Scientist: How does a small helical protein grip a surface where aromatic rings and a methionine lie among charged side chains, which are costly to strip of water? That is the problem posed by this site on an archaeal FprA family A-type flavoprotein.

The target sequence is: MVDAVVVYSTRSGSTGRMAKAVAEGLVEGGLDVKVYDLRRSIFEDFKEELEKAKAVVVGTPTHDYMPAYEVNVLLSKMEELNVKGKIGAVFGSYGWSGEAVYEVQRRMRSLGFNVVTDPLRIIEDPDEDGLRRCRELGLAIAGKVKGEAS

The starting binder, with 65 residues, is: MSIEEIVREMGKEDLKEFIRIVKRAFYKNLASMEEEEGRRVYQFIIRLFRILREYLEEERREAAQ

The two are predicted to dock like this:
Amino acid sequence: MVDAVVVYSTRSGSTGRMAKAVAEGLVEGGLDVKVYDLRRSIFEDFKEELEKAKAVVVGTPTHDYMPAYEVNVLLSKMEELNVKGKIGAVFGSYGWSGEAVYEVQRRMRSLGFNVVTDPLRIIEDPDEDGLRRCRELGLAIAGKVKGEAS
Amino acid sequence: MSIEEIVREMGKEDLKEFIRIVKRAFYKNLASMEEEEGRRVYQFIIRLFRILREYLEEERREAAQ
């Protein structure tokens, strides 16, 4: 059984380190978690888990105002899924503008996700404080999932 | 007319609106593209946006002097 899915794309590893920390927070909060690197995963292999999960957390760097290509593909393919009412959240690293996380938040809301937190943005590579904020995000999401189960 | 000349004529707010429109068009149409096509269109868009960002950054530097 899968309570939460973390999906992300990364180029330099920064968003990947954030994804690991987010997942650690979700697990600390008592959730069964799956993590997928979109550069190395086939949508058909995890789409069923996306439909079963109570929460979906998406990570992306910003590439010249855009989310990573694979994140754009994911969002388009999720139109095929029943995601309405699922808890959503977004995180990512950025160097210049960091706009991608807000674009992903908007698109997840348009798909029907309940995006419960502001996107978490970390400039460049996360330091210890940045990773702690990622774990706190995961823990907060887990609390929301458990609160909705009540 | 060069791309730089066109960009200069559009003005800052119109450039931001153009970026938003291009992003929305890409998102709306991506599902109908094959992988190679989608990736090529994406690469074109981010290269275009890099040019626009560099122009906007150049203007910011001049304003800061």
């Amino acid at each position: 059984m899968v309570d939460a899915v973390v999906v992300y794309s990364t180029r330099s590893g920064s968003t990947g380190r954030m994804a690991k920390a987010v997942a650690e927070g979700l697990v600390e909060g008592g959730l069964d978690v799956k993590v997928y690197d979109l550069r190395r995963s086939i949508f058909e292999d995890f789409k069923e888990e996306l439909e079963k999960a109570k929460a979906v957390v998406v990570g992306t760097p910003t590439h010249d105002y855009m989310p990573a290509y694979e994140v754009n593909v994911l969002l388009s393919k999720m139109e095929e899924l029943n995601v309405k009412g699922k808890i959503g959240a977004v995180f990512g690293s950025y160097g210049w503008s960091g706009e991608a996380v807000y674009e992903v938040q908007r698109r997840m809301r348009s798909l029907g996700f309940n995006v419960v937190t502001d996107p978490l943005r970390i400039i460049e590579d996360p330091d210890e404080d940045g990773l702690r904020r990622c774990r706190e995000l995961g823990l907060a999401i887990a609390g929301k999932v458990k609160g909705e189960a009540s | 007319m060069s791309i730089e000349e066109i960009v200069r004529e559009m003005g800052k707010e119109d450039l931001k609106e153009f970026i938003r429109i291009v992003k929305r068009a890409f998102y709306k149409n991506l599902a109908s593209m094959e992988e190679e096509e989608g990736r090529r269109v994406y690469q074109f868009i981010i290269r275009l946006f890099r040019i626009l960002r560099e122009y906007l950054e150049e203007e910011r530097r001049e304003a800061a002097q």

Colleague: Every structure and binding effect here comes from computer prediction, not from experiment. The binder's second and third helices face the target. Binder Phe26, Tyr42, Ile45, Ile46 and Phe49 gather around Met66 in a target loop, and Phe26 and Tyr42 also meet target Tyr69. Binder Lys23 forms a salt bridge with target Glu103, Arg39 with Glu70, and Arg50 and Arg53 with Asp64. Each variant is compared with the incumbent, the best design so far.

Scientist: Arg39→Met in the third helix: good idea or bad idea for binding?

Colleague: Neither, really; predicted binding holds steady. Methionine still lies against target Tyr69 but cannot make arginine's salt bridge with Glu70, and binder Glu35 loses its side-chain contacts with Tyr69. That bridge appears dispensable. The starting design remains the incumbent.

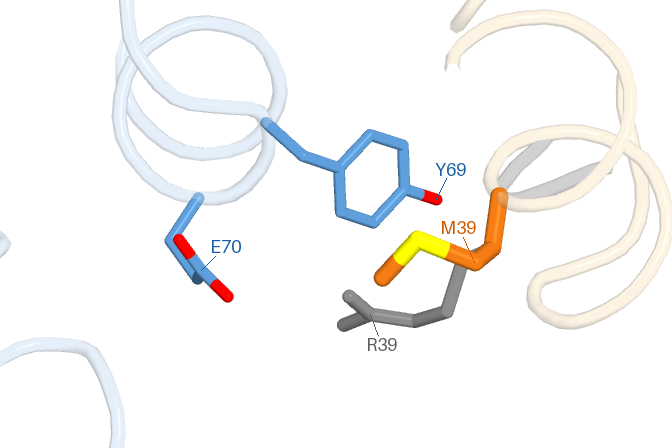
Arg39→Met beside target Tyr69 and Glu70, with the old side chain gray, the new one orange and target residues blue. Here and below, any dashes link polar atoms that lie close in one sampled model; the text follows the consensus of the predictions, so the two can differ.

Scientist: In the model, do Arg39→Lys and Arg53→Ile together tighten or loosen the complex?

Colleague: They loosen the modelled complex, and neither is kept. Arg53, further along the third helix, pairs with target Asp64 and touches Tyr65 and Trp96. Isoleucine lacks its charge and reach, whereas lysine preserves the charge at 39. That suggests position 53 is responsible, but the variant has no reliable placement and the effects cannot be separated.

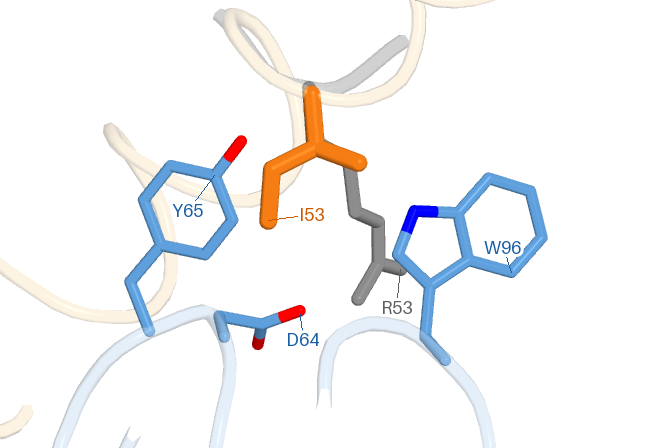
Arg53→Ile with target Asp64, Tyr65 and Trp96.

Scientist: Say whether Lys23→Pro raises binding.

Colleague: It doesn't; it lowers predicted binding. Lys23, in the second helix, rests against target Met66 and pairs with Glu103. Proline removes the charge and lacks the backbone NH needed within a helix. Either could matter, but the model cannot position this variant with confidence.

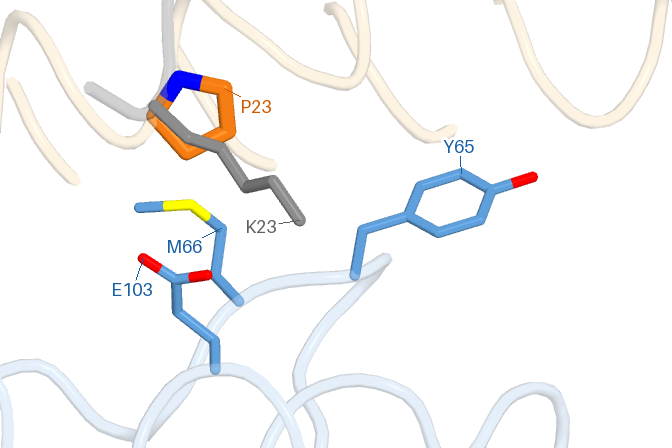
Lys23→Pro with target Tyr65, Met66 and Glu103.

Scientist: Good or bad for binding: Tyr27→Phe with Gly38→Lys?

Colleague: Very bad, by prediction, and no dependable binding mode emerges. Tyr27, in the second helix, touches target Met66, Asn72, Glu103 and Arg107, while Gly38, in the third, only grazes Tyr69. Losing the hydroxyl could hurt, as could crowding in a lysine where there was no side chain.

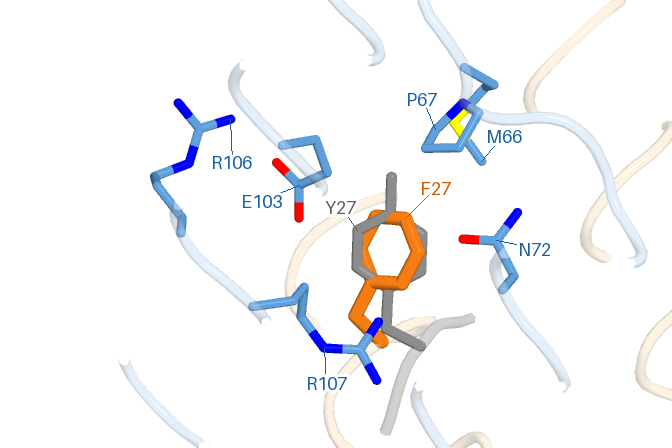
Tyr27→Phe with target Met66, Pro67, Asn72, Glu103, Arg106 and Arg107.

Scientist: Is Ile19→Phe a good idea or a bad one?

Colleague: A bad idea; predicted binding drops. Isoleucine sits against target Tyr65 from the second helix, but phenylalanine finds no lasting contact, and binder Glu35 loses its side-chain hold on Tyr69. The larger ring presumably fits this spot poorly, so Ile19 stays.

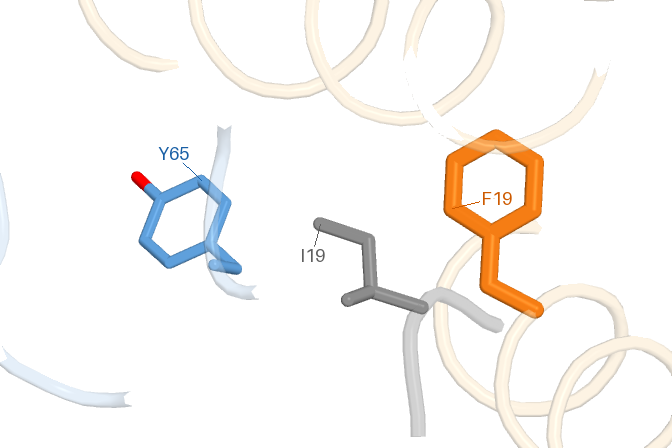
Ile19→Phe near target Tyr65.

Scientist: Does Tyr27→Phe alone tighten or loosen the modelled complex?

Colleague: It loosens it. The ring keeps target Met66 and Asn72 but leaves Glu103 and Arg107, and its backbone hydrogen-bonds to Ser76. The binder shifts, pulling its Phe26 off Met66 and Asn72 and bringing its Arg39 near the like charge of target Arg11. The hydroxyl may help orient a ring here. The predicted loss is smaller than with Gly38→Lys included, so that lysine probably adds harm.

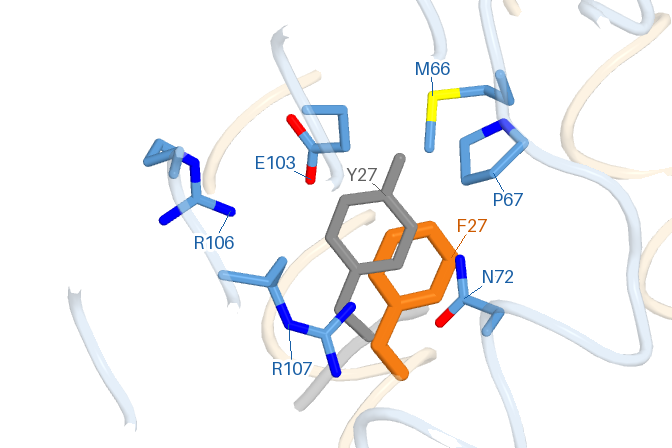
Tyr27→Phe shown against target Met66, Pro67, Asn72, Glu103, Arg106 and Arg107.

Scientist: Say whether Leu30→Tyr with Ile45→Val raises binding.

Colleague: It doesn't; predicted binding falls sharply. Leu30, in the second helix, fits against target Asn72 and Val73, and Ile45, in the third, against Met66. Tyrosine might crowd one spot while valine underfills the other, but with no trustworthy model of this complex, neither can be singled out.

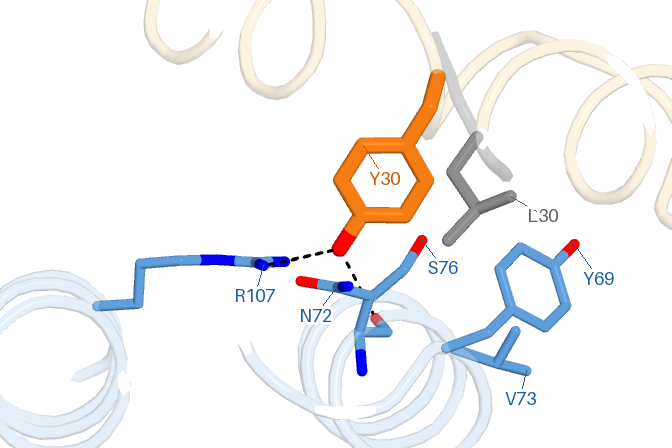
Leu30→Tyr with target Tyr69, Asn72, Val73, Ser76 and Arg107.

Scientist: Good or bad for binding: Glu35→Asp with Arg53→Met?

Colleague: Very bad in the prediction, which leaves the binder's position uncertain. Glu35, early in the third helix, hydrogen-bonds to target Tyr69, and aspartate has less reach. Methionine could offer Trp96 a nonpolar surface but cannot replace Arg53's salt bridge with Asp64. Either change may contribute.

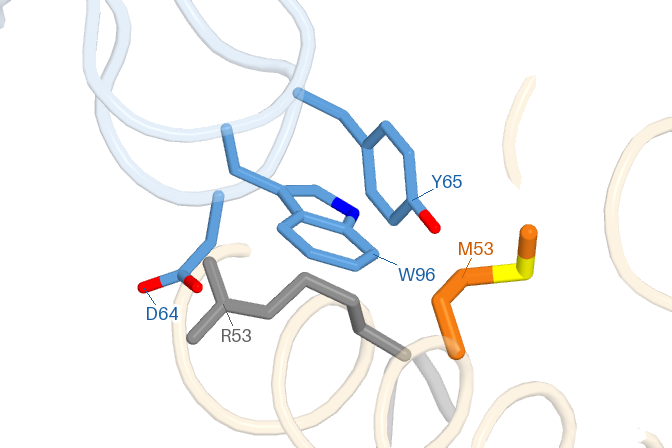
Arg53→Met with target Asp64, Tyr65 and Trp96, the variant laid onto the earlier design's pose.

Scientist: Glu57→Asp: good idea or bad idea?

Colleague: Neither; computed binding is about the same, so the incumbent stands. Both acids touch target Trp96 from late in the third helix. Binder Glu35 loses its backbone hydrogen bond to Tyr69 without evident cost. Position 57 seems not to need the extra length.

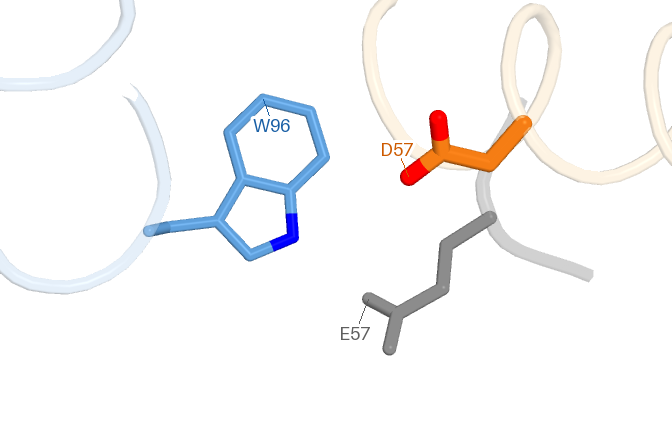
Glu57→Asp beside target Trp96.

Scientist: In the model, does Arg39→His tighten or loosen the complex?

Colleague: Neither; the modelled complex is about as tight, and arginine stays. Histidine keeps the contact with target Tyr69 and adds a backbone hydrogen bond to it, while the Glu70 bridge and binder Glu35's side-chain contacts disappear. As with methionine, covering Tyr69 seems sufficient.

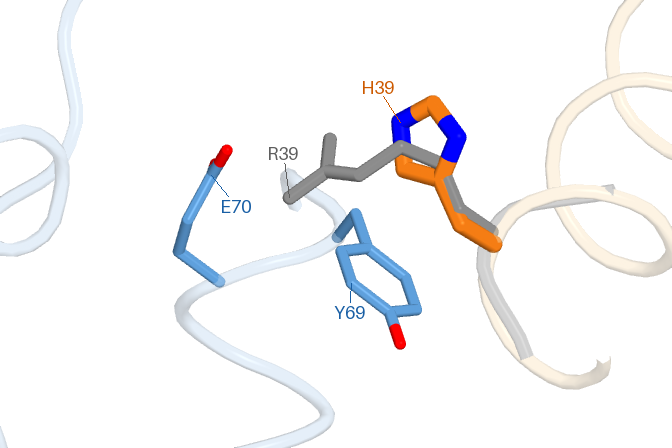
Arg39→His with target Tyr69 and Glu70.

Scientist: Say whether Glu57→Lys raises binding.

Colleague: It doesn't; predicted binding is flat, and glutamate stays. Lysine leans on target Trp96 just as glutamate does. Since reversing the charge matters so little, this is probably a loose contact made by the side chain's carbons.

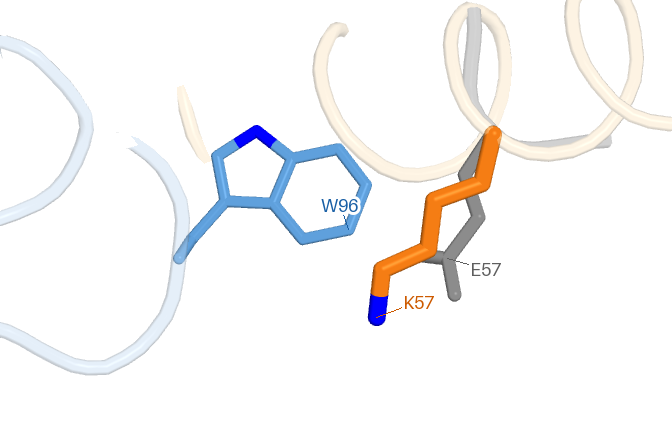
Glu57→Lys beside target Trp96.

Scientist: Good or bad for binding: Ile3→Pro?

Colleague: Good, according to the prediction, and it becomes the incumbent. Neither residue makes a stable target contact from the start of the first helix. Elsewhere, binder Ile46 gains target His63 and Asp64, while Ile19 leaves Tyr65, Phe26 leaves Met66 and Tyr27 leaves Asn72. Proline suits a helix's first turn, where its missing NH costs little, but the contacts don't clearly explain the gain.

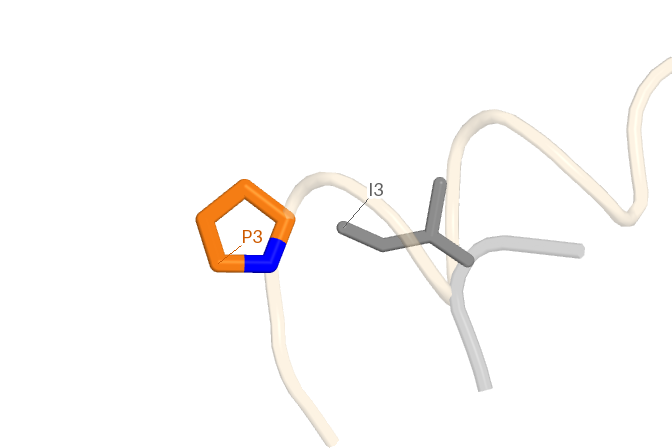
Ile3→Pro, with the old binder laid onto the new pose and no target residue near enough to draw.

Scientist: With Pro3 in place, is Leu30→Phe a good idea or a bad one?

Colleague: A bad idea; predicted affinity drops. Phenylalanine keeps leucine's contacts with target Tyr69, Asn72 and Val73 and adds Ser76. However, binder Phe26 loses Tyr69 and Asn72, and Tyr27 loses the hydrogen bond it makes to target Glu103 in the incumbent. The ring seems to gain surface at its neighbours' expense.

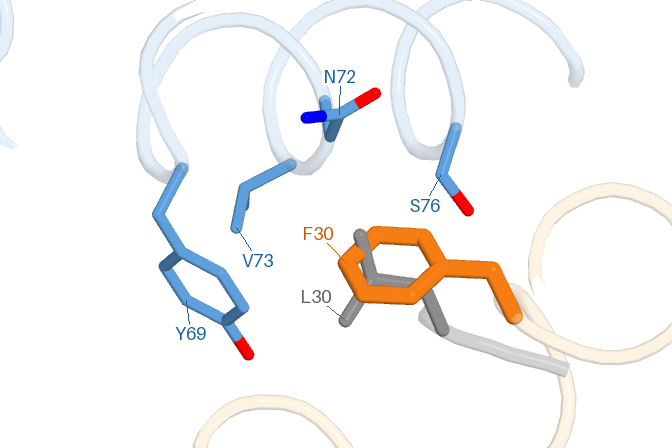
Leu30→Phe with target Tyr69, Asn72, Val73 and Ser76.

Scientist: Do Ala31→Leu and Ile46→Val tighten or loosen the modelled complex?

Colleague: They loosen it, so neither is kept. In the second helix, leucine extends alanine's contact with target Ser76 to Lys77. In the third, valine retains isoleucine's contacts with His63, Asp64 and Met66. Binder Lys23 even gains target Tyr65, and Phe26 regains Met66, so the contacts don't account for the loss.

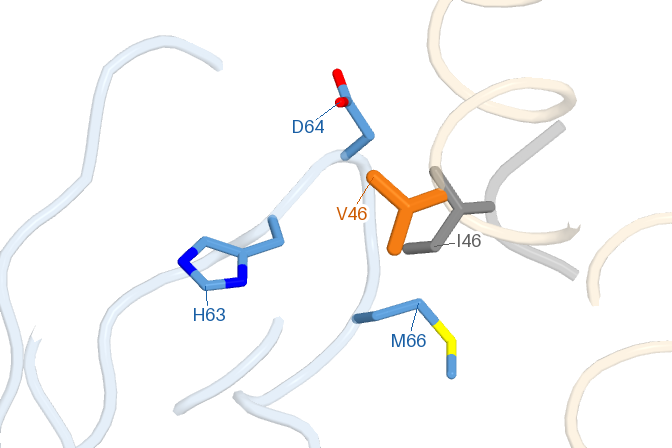
Ile46→Val with target His63, Asp64 and Met66.

Scientist: Say whether Tyr27→Leu with Ile46→Val raises binding.

Colleague: It doesn't; it greatly lowers predicted binding. Leucine touches target Asn72 and Arg107 but gives up tyrosine's hydrogen bond to Glu103, and binder Lys23 loses its salt bridge there too. Valine loses target His63. Binder Ile19 and Lys23 gain contacts with Tyr65, and Phe26 with Met66, yet leaving Glu103 without either partner may outweigh them.

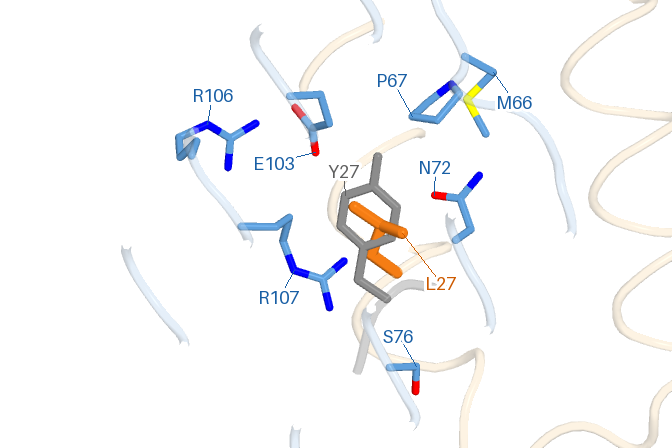
Tyr27→Leu with target Met66, Pro67, Asn72, Ser76, Glu103, Arg106 and Arg107.

Scientist: Good or bad for binding: Phe18→Tyr with Ile46→Val?

Colleague: Neither good nor bad in the model, so the incumbent is unchanged. Position 18, in the second helix, has no persistent target contact with either ring. Valine loses target His63 but keeps Asp64 and Met66. Unless Tyr18 compensates, valine is tolerable, which points toward its partner substitutions, or the combinations, in the previous two variants.

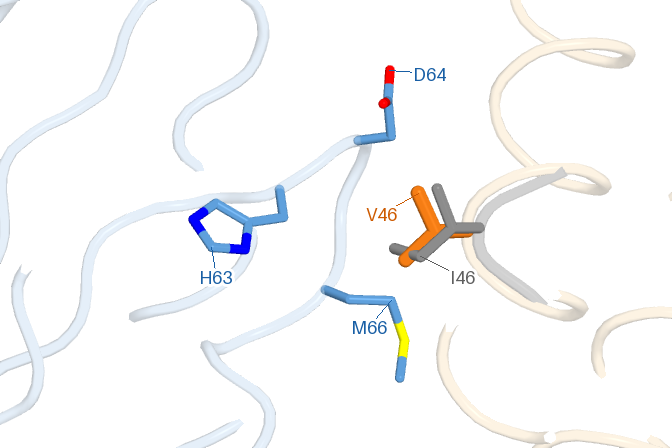
Ile46→Val shown against target His63, Asp64 and Met66.

Scientist: Glu35→Arg with Arg53→Tyr: good idea or bad idea?

Colleague: A very bad idea; predicted binding plunges, with no convincing arrangement of the complex. In the incumbent, Glu35 only brushes target Tyr69, and Arg53 lies against Trp96. Arginine at 35 might be repelled by target Lys77, and tyrosine removes a positive charge near Asp64. Every variant replacing Arg53 so far fares poorly, though always with a second substitution.

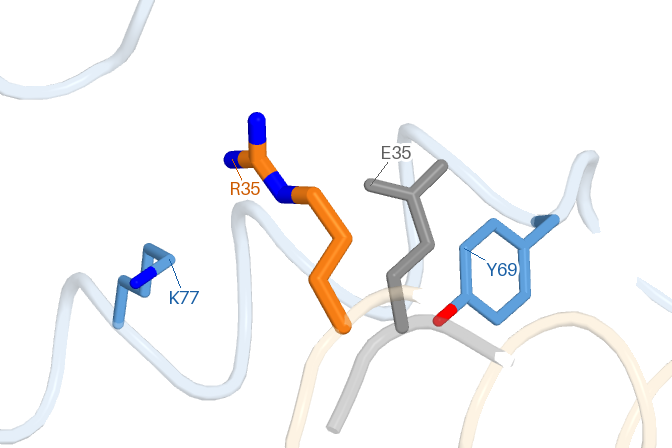
Glu35→Arg with target Tyr69 and Lys77, the variant laid onto the earlier design's pose.

Scientist: In the model, do Phe26→Trp and Tyr27→Leu tighten or loosen the complex?

Colleague: They tighten the modelled complex, and both are carried forward. Tryptophan keeps phenylalanine's contacts with target Tyr69 and Asn72 and also reaches Met66. Leucine keeps Arg107, gains Asn72 and gives up Glu103, but this time binder Lys23 retains its salt bridge to that acid. A larger ring beside a smaller neighbour may fit the surface better. Leu27 does badly in the variant with Phe26 and Val46, so context evidently matters, and neither substitution can take the credit alone.

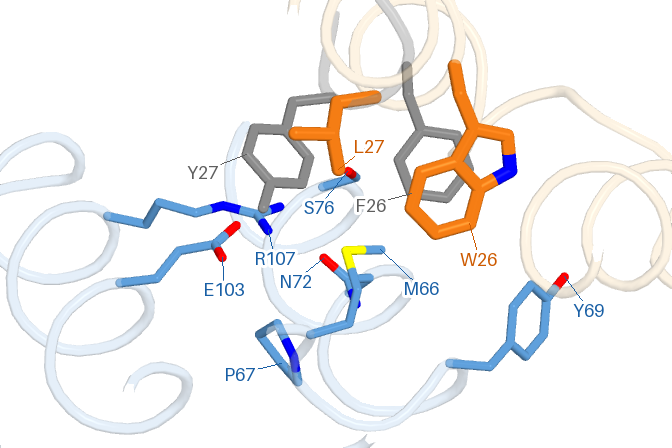
Phe26→Trp and Tyr27→Leu with target Met66, Pro67, Tyr69, Asn72, Ser76, Glu103 and Arg107.

Scientist: Which design is best overall?

Colleague: That one, carrying Ile3→Pro, Phe26→Trp and Tyr27→Leu. It is predicted to bind far better than the start, with a confidently modelled interface.

Its sequence is: MSPEEIVREMGKEDLKEFIRIVKRAWLKNLASMEEEEGRRVYQFIIRLFRILREYLEEERREAAQ

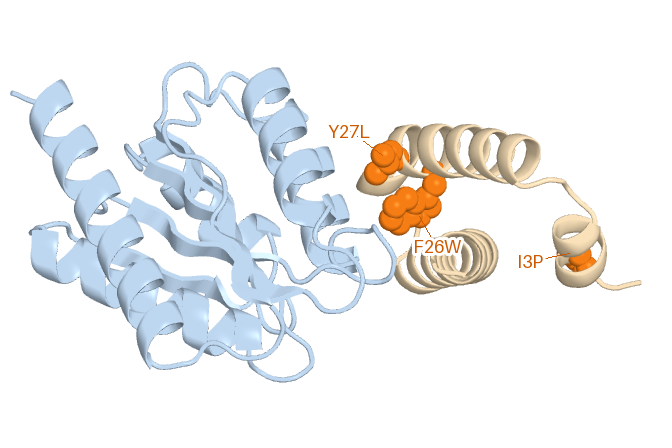
The whole final complex, with the target pale blue, the binder pale orange and the side chains that differ from the start as orange spheres.

Scientist: So what does this target want from a binder?

Colleague: The predictions favor a nonpolar cluster around target Met66 and Tyr69. Binder Trp26 and Tyr42 span both, with Tyr42 also hydrogen-bonding to the backbone of target Pro67 and Tyr69. Ile45, Ile46 and Phe49 complete the cover over Met66. Alongside, the models favor leucine at 27 when paired with Trp26, leucine at 30 against target Val73, and probably a small residue at 31.

Around that cluster, the favored design keeps long, positive side chains: Lys23 for target Glu103, and Arg50 and Arg53 for Asp64. Binder positions 39 and 57 appear tolerant, with every single substitution tried still touching target Tyr69 or Trp96, respectively.

The predictions argue against phenylalanine at 19 or 27, rings at 30, and proline at 23, although proline helps at the start of the first helix. More tentatively, they discourage lysine at 38, replacing Arg53, and leaving target Glu103 without a partner.